User: The target is the bacterial addiction module toxin RelE.

Target sequence: MQIKKLADDYGVIAECSRILPEEYHSALIEAIAELEDNNNYITKDFPKTRLHKVTGIKWNVYRADIDKISGWRLHVKFGQDDQRIHLCQVVEGQNHDEVVKVIKRQKERFKKKDL

Starting nanobody: EVQLVESGGGLVKPGGSLRLSCAASGFPIRLYLMAWFRQAPGKEREFVSAIGILGRTEYARSVKGRFTISRDNAKNSLYLQMNSLRAEDTAVYYCAASENIYIVDDPSKYIYWGQGTLVTVSS

Co-folded model of the target and the binder:
Amino acid sequence: MQIKKLADDYGVIAECSRILPEEYHSALIEAIAELEDNNNYITKDFPKTRLHKVTGIKWNVYRADIDKISGWRLHVKFGQDDQRIHLCQVVEGQNHDEVVKVIKRQKERFKKKDL
Amino acid sequence: EVQLVESGGGLVKPGGSLRLSCAASGFPIRLYLMAWFRQAPGKEREFVSAIGILGRTEYARSVKGRFTISRDNAKNSLYLQMNSLRAEDTAVYYCAASENIYIVDDPSKYIYWGQGTLVTVSS
């Protein structure tokens, strides 16, 4: 997969600056760096984010960890025509809700095809 | 309260050097696109340099090789090392921050601005 730069159409990084505890801010930067590194897509190895597709939903939504222990994570999608990784949600580490329900709370972010 | 406060401007002879600082408060600069812009009298504000959240840097062609942008996330501060200064570098220099992490040279994309610090390059 040929990767492109991250897209933050919904202000997810700014949301992180408000709600993500400071101790995880460096972890967020490391996650973004892993997601923008072409080599990881070639090798299919995402040791930091454990990037993987969310099952049980019809949209192609992916999870990327910010911090494995706390459970803070991103939900992202891959643009079909722009070769970008779109940040769609930051999810609190203590959120135990079903993942499909969490995604559907902001479904407009996941349904829109690339602009 | 968000603030950006520039310092380090002054009078310098051509060929000299200055180091500008920008102290940020109220937000963590490590999560923002940070940039320097400048404005000479009677001219529009122009892009000088930017540093992204992953540390990638961009420079206007007129300053590339002479200016170096850097930041210190622990001190929440942005810097511009200006070497080989020329008369055309005379301007008020502004520190700015953007939530848009990829569009570096459009001042309309920056949400936080400092008050500016004057750099004068003259014989």

All structures and outcomes here are computed predictions, with nothing measured in a lab. What does the binder change Y102F do?

Advisor: It is predicted to be deleterious, so CDR3 keeps Tyr102. Neither version is placed reliably on the target, so contacts cannot explain the cost of removing the hydroxyl.

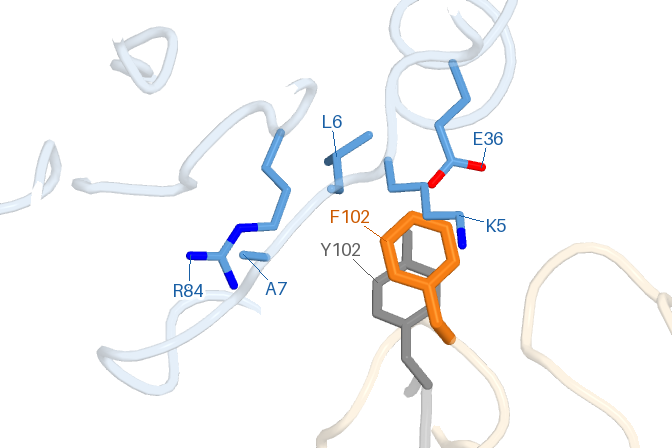
Y102F is shown with the old side chain gray, the new one orange, and target Lys5, Leu6 and Glu36 blue. Each close-up shows one of several predicted models, with close polar atoms joined by dashes; only those that persist from model to model count as bonds in the text.

User: What about R30I, in CDR1?

Advisor: This is a far better predicted binder and becomes the running best. The nanobody now adopts a defined pose, with its Ile30 against target His25, Ser26 and Ile29. A compact hydrophobic side chain probably suits this helical surface better than a long, charged one.

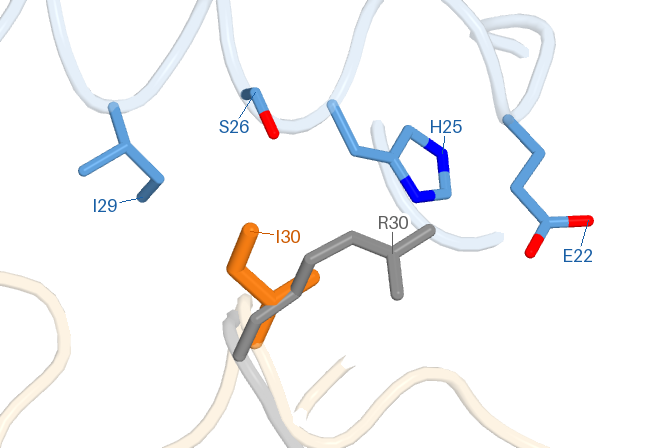
R30I is shown with target His25, Ser26 and Ile29.

User: How does I101Y fare?

Advisor: It is predicted to weaken binding and is set aside. In CDR3, Ile101 touches target Leu6, while tyrosine also reaches Asp8 and Ile13. The added contacts do not explain the decline.

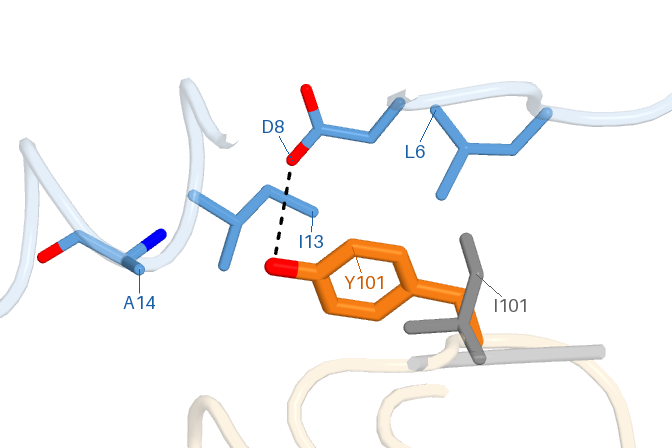
I101Y appears beside target Leu6, Asp8 and Ile13.

User: And Y32R+L54I+E99T?

Advisor: That candidate is a far poorer predicted binder and is dropped. Binder position 32 loses its hydrogen bond to target Ser17, and Thr99 only grazes target Ala14, where Glu99 rests. In CDR2, Ile54 keeps leucine's contacts with target Ile32 and Ala33, but CDR1 loses some packing against target His25 and Leu28. No single change can be blamed.

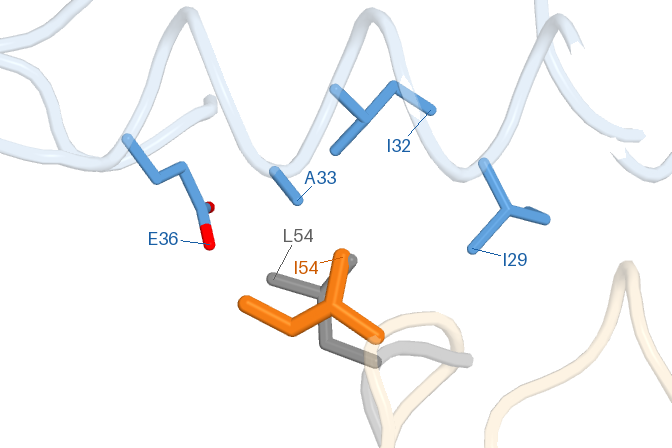
L54I is drawn with target Ile32 and Ala33.

User: What happens with I30T+I53V+E99M?

Advisor: Binding is predicted to weaken greatly, so the running best stands. Binder Ile30 and Ile53 both meet target Ile29 beforehand, and Glu99 meets target Ala14; afterwards, no reliable pose emerges. Trimming both isoleucines may undermine their shared patch, though the changes are not separated.

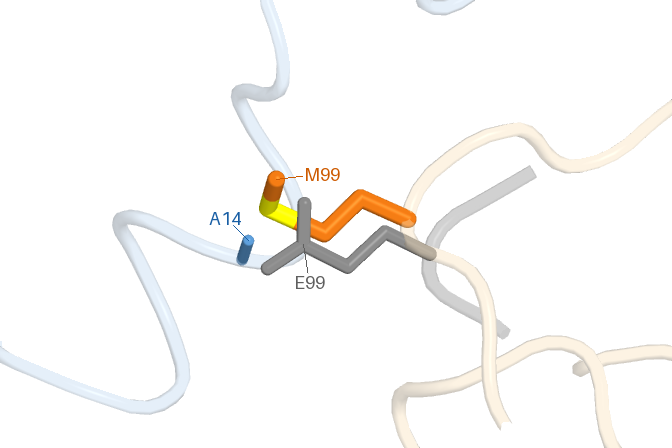
E99M is shown with target Ala14.

User: What about I30M+L31I+L54Y?

Advisor: The combination is predicted to be strongly deleterious and is discarded. The original binder residues cover a helical stretch of the target from His25 to Ala33, whereas this candidate has no dependable placement. This result alone cannot say which change is responsible.

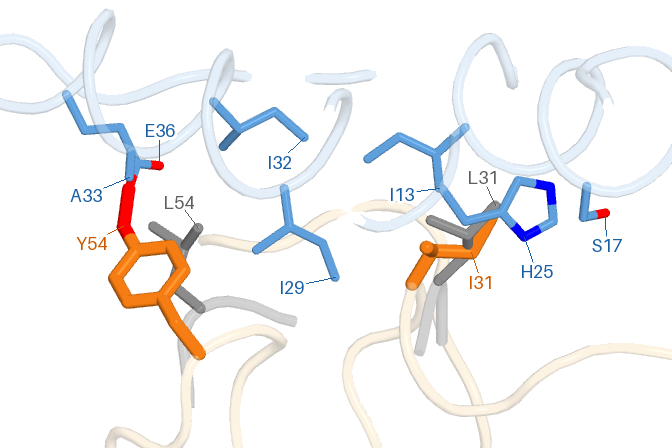
L31I and L54Y appear with target Ser17, His25, Ile29, Ile32 and Ala33.

User: And L31I by itself?

Advisor: It too gives a far poorer predicted binder, so Leu31 stays. That CDR1 leucine nestles among target Cys16, Ser17, His25, Leu28 and Ile29, and with isoleucine the pose becomes uncertain. Both are hydrophobic and equal in size, so branching nearer the backbone probably spoils the fit. This change could suffice to explain the previous candidate.

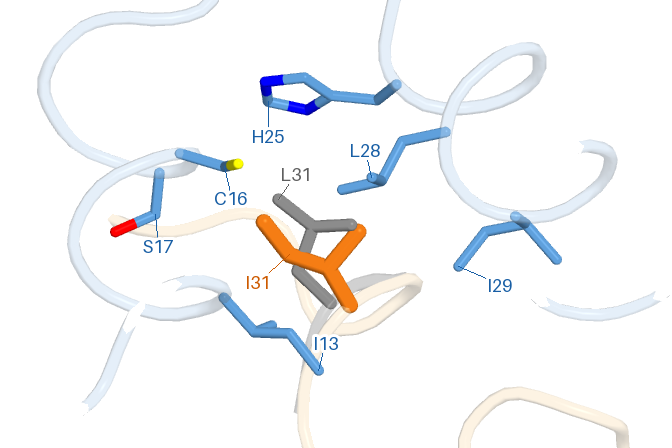
L31I is shown with target Cys16, Ser17, His25, Leu28 and Ile29.

User: What does I53T do?

Advisor: It is predicted to weaken binding sharply and is not kept. CDR2's Ile53 leans on target Ile29, while the threonine version finds no convincing pose. A smaller, polar side chain likely serves this hydrophobic spot poorly.

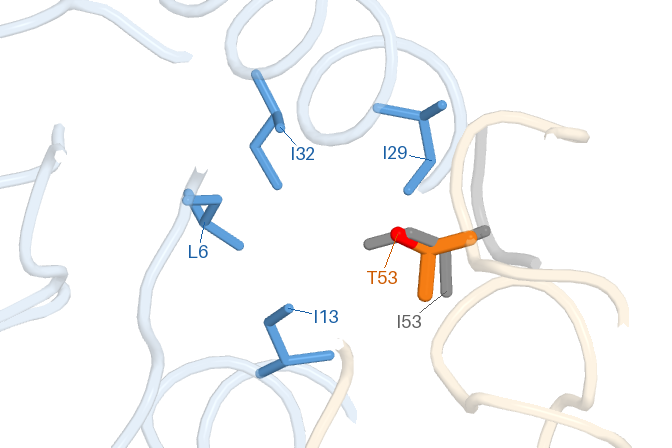
I53T is drawn with target Ile13, Ile29 and Ile32.

User: How about I30E?

Advisor: The predicted effect is strongly deleterious, and Ile30 remains. Glutamate holds on to target Ile29 but gives up His25 and Ser26. Binder Leu31 also loses target Cys16, and binder Ile53 shifts from target Ile29 to Ile32. Together with the starting arginine, this suggests that either charge is unwelcome here.

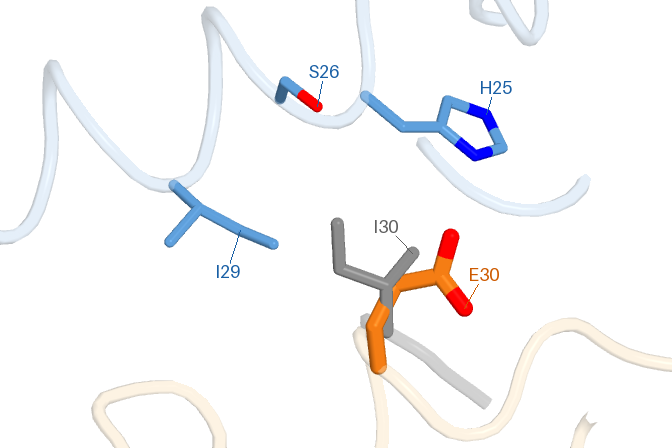
I30E appears beside target His25, Ser26 and Ile29.

User: And L54N?

Advisor: This is a poorer predicted binder, so Leu54 is retained. Leucine lies against target Ile32 and Ala33, whereas asparagine makes no lasting contact. Those nonpolar side chains presumably offer its amide little.

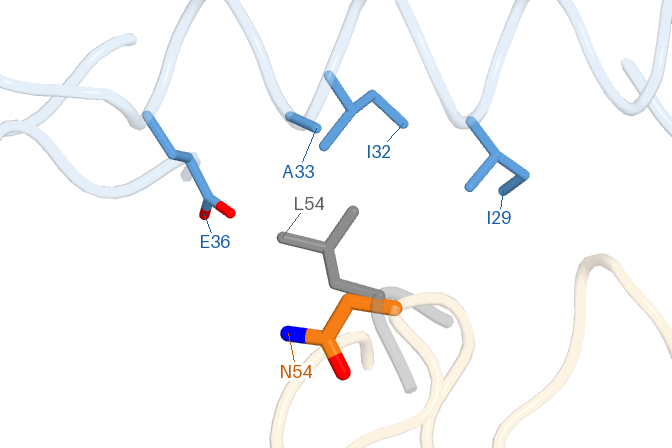
L54N is shown with target Ile32 and Ala33.

User: What comes of I30Y?

Advisor: It is predicted to weaken binding, leaving the running best unchanged. Tyrosine hydrogen-bonds to target His25 and still touches Ile29, but loses Ser26. Other contacts rearrange: binder Leu31 trades target Cys16 for Ile13, and binder Ile53 trades target Ile29 for Ile32. The bulky ring may displace its neighbours at a cost the hydrogen bond cannot repay.

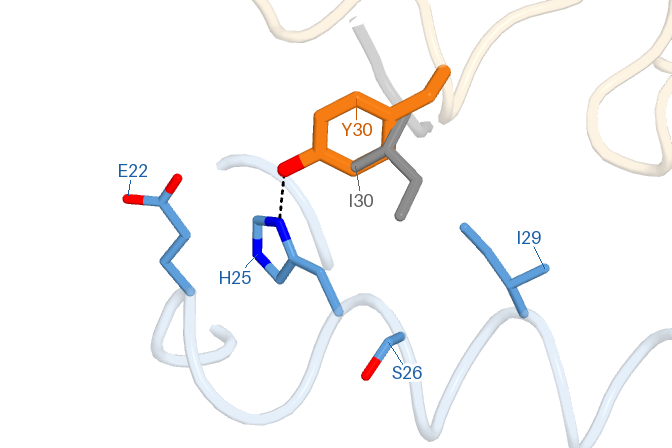
I30Y is drawn with target His25, Ser26 and Ile29.

User: What about P28R?

Advisor: It is predicted to be beneficial and joins R30I in the running best. In CDR1, Pro28 touches target Ser17 and His25, while arginine lies against Glu22 instead. Binder Ile101 gains contact with target Asp8, although binder Tyr32 loses its hydrogen bond to Ser17. A positive charge near the acidic Glu22 plausibly helps.

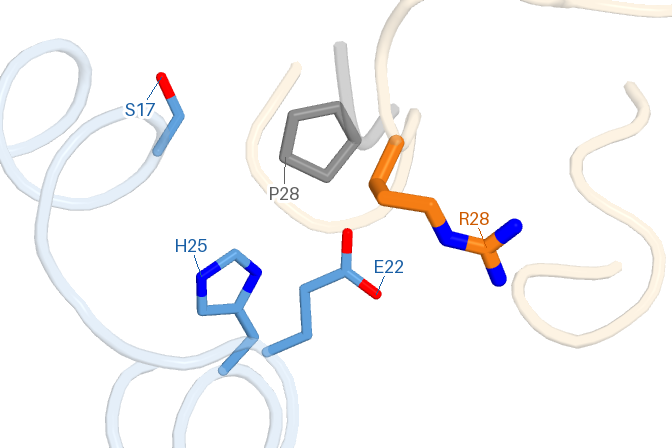
P28R appears with target Ser17, Glu22 and His25.

User: How does L31W fare?

Advisor: Predicted binding is much weaker, and the change is rejected. Leucine's contacts around target Cys16, Leu28 and Ile29 give way to an uncertain pose. Tryptophan is probably too large for a site that, judging by L31I, is also particular about shape.

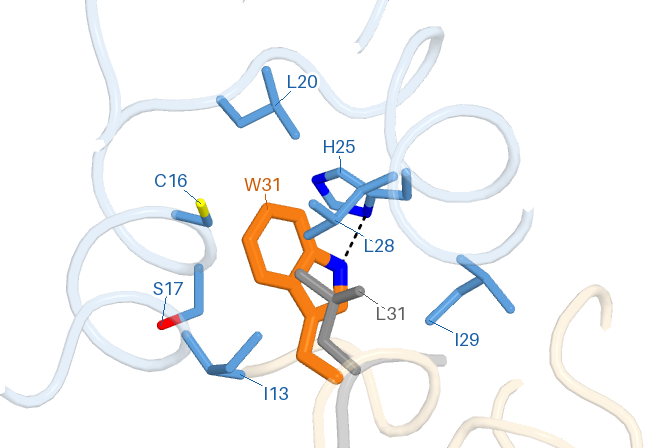
L31W is shown with target Cys16, Ser17, His25, Leu28 and Ile29.

User: And I30Q+E99W+Y102V?

Advisor: This far poorer predicted binder is not carried forward. Binder position 30 swaps packing against target His25 for a hydrogen bond to Ser26, and Trp99 keeps the contact with target Ala14. Binder Tyr102 touches target Lys5, Leu6 and Glu36 and hydrogen-bonds to the Leu6 backbone, whereas valine merely brushes target Arg84. These losses may outweigh new polar contacts from binder Arg28 and Tyr32, but the individual effects are unresolved.

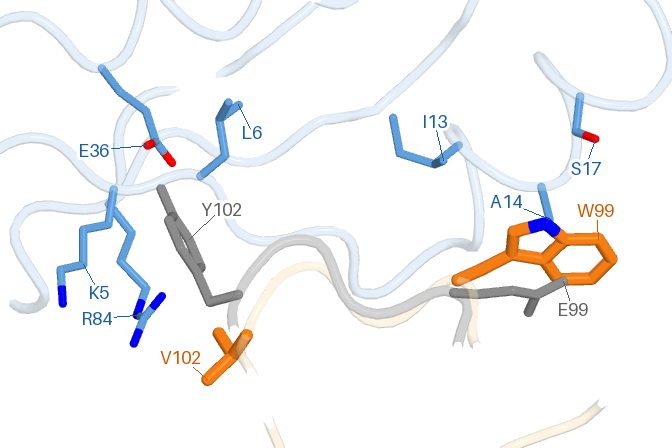
Y102V and E99W are drawn with target Lys5, Leu6, Ala14, Glu36 and Arg84.

User: What does N100S+I101Y+D105T do?

Advisor: It is predicted to strengthen binding, and all three CDR3 changes enter the running best. Binder Ile101 touches target Asp8 and Ile13; tyrosine adds Leu6, Ile32 and a hydrogen bond to Glu36. Binder positions 100 and 105 make no persistent contact before or after. Elsewhere, binder Arg28 gains a salt bridge to target Glu22, while binder Tyr102 lets go of target Leu6. Since I101Y alone is predicted to be deleterious in an earlier background, the tyrosine may depend on its companions or on Arg28, and credit belongs to the set.

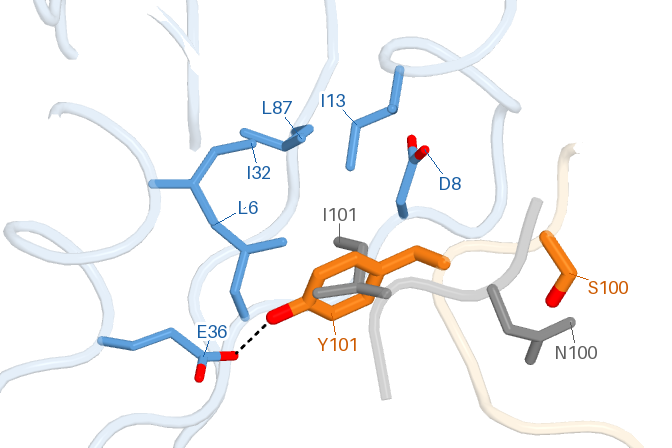
I101Y and N100S appear with target Leu6, Asp8, Ile13, Ile32 and Glu36.

User: How about Y32F?

Advisor: It is predicted to be neutral, so Tyr32 stays. Tyrosine rests against target Ser17, which phenylalanine only skims, and binder Arg28 loses its salt bridge. The hydroxyl seems to matter little in this background.

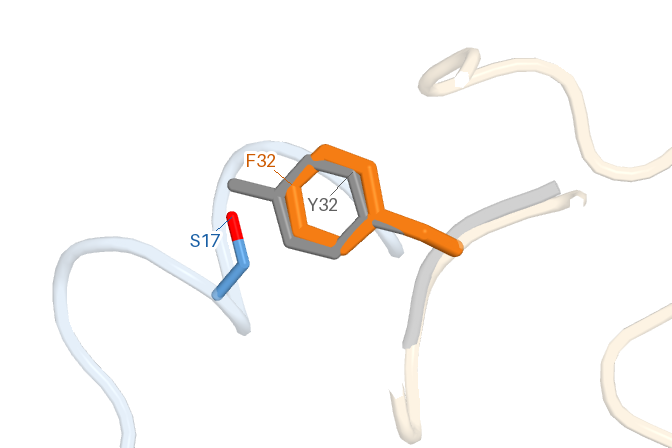
Y32F is shown with target Ser17.

User: And I30M?

Advisor: Predicted binding is about the same, and the running best keeps Ile30. Methionine retains target His25 and Ile29 but not Ser26, and the salt bridge from binder Arg28 again disappears. A flexible hydrophobic chain appears to be an adequate substitute.

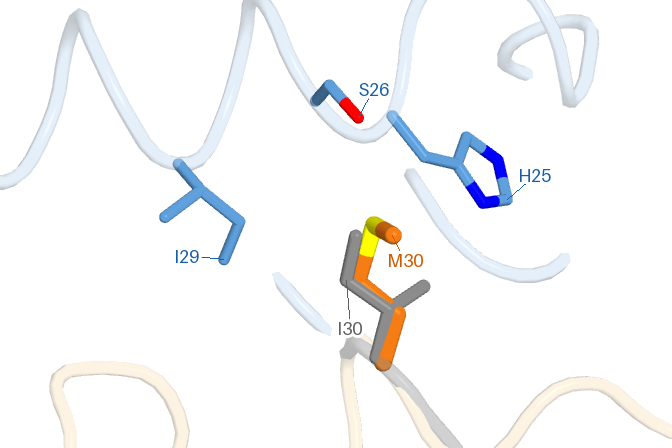
I30M is drawn with target His25, Ser26 and Ile29.

User: Which design is best overall?

Advisor: The one carrying P28R+R30I+N100S+I101Y+D105T, a far better predicted binder than the start, with a confidently modelled interface.

Final sequence: EVQLVESGGGLVKPGGSLRLSCAASGFRIILYLMAWFRQAPGKEREFVSAIGILGRTEYARSVKGRFTISRDNAKNSLYLQMNSLRAEDTAVYYCAASESYYIVTDPSKYIYWGQGTLVTVSS

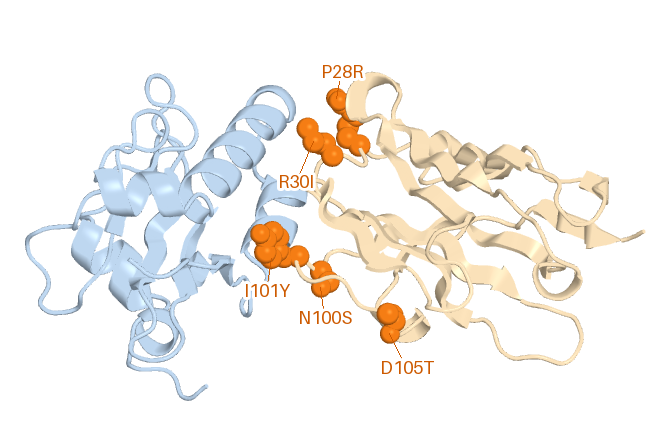
The whole final complex shows the target pale blue and the binder pale orange, with side chains that differ from the start as orange spheres.

User: What does this target want from a binder?

Advisor: The predictions favor well-fitted hydrophobic side chains against the target's helices, centred on its Ile29. On the binder, that means isoleucine or methionine at 30, leucine at 31, isoleucine at 53 and leucine at 54.

Around this core, the favored design pairs charges: binder Arg28 with target Glu22, and binder Glu99 with target Arg18, though Glu99 is never changed alone. Binder Tyr101, alongside Ser100 and Thr105, combines hydrophobic packing with a hydrogen bond to target Glu36. Binder Tyr102 hydrogen-bonds to target Asp9 and the Asp8 backbone, and binder position 32 accepts tyrosine or phenylalanine.

The predictions argue against charge or a bulky ring at binder position 30, altered branching or extra bulk at 31, and small polar residues at 53 or 54. More tentatively, they also disfavor replacing Tyr102.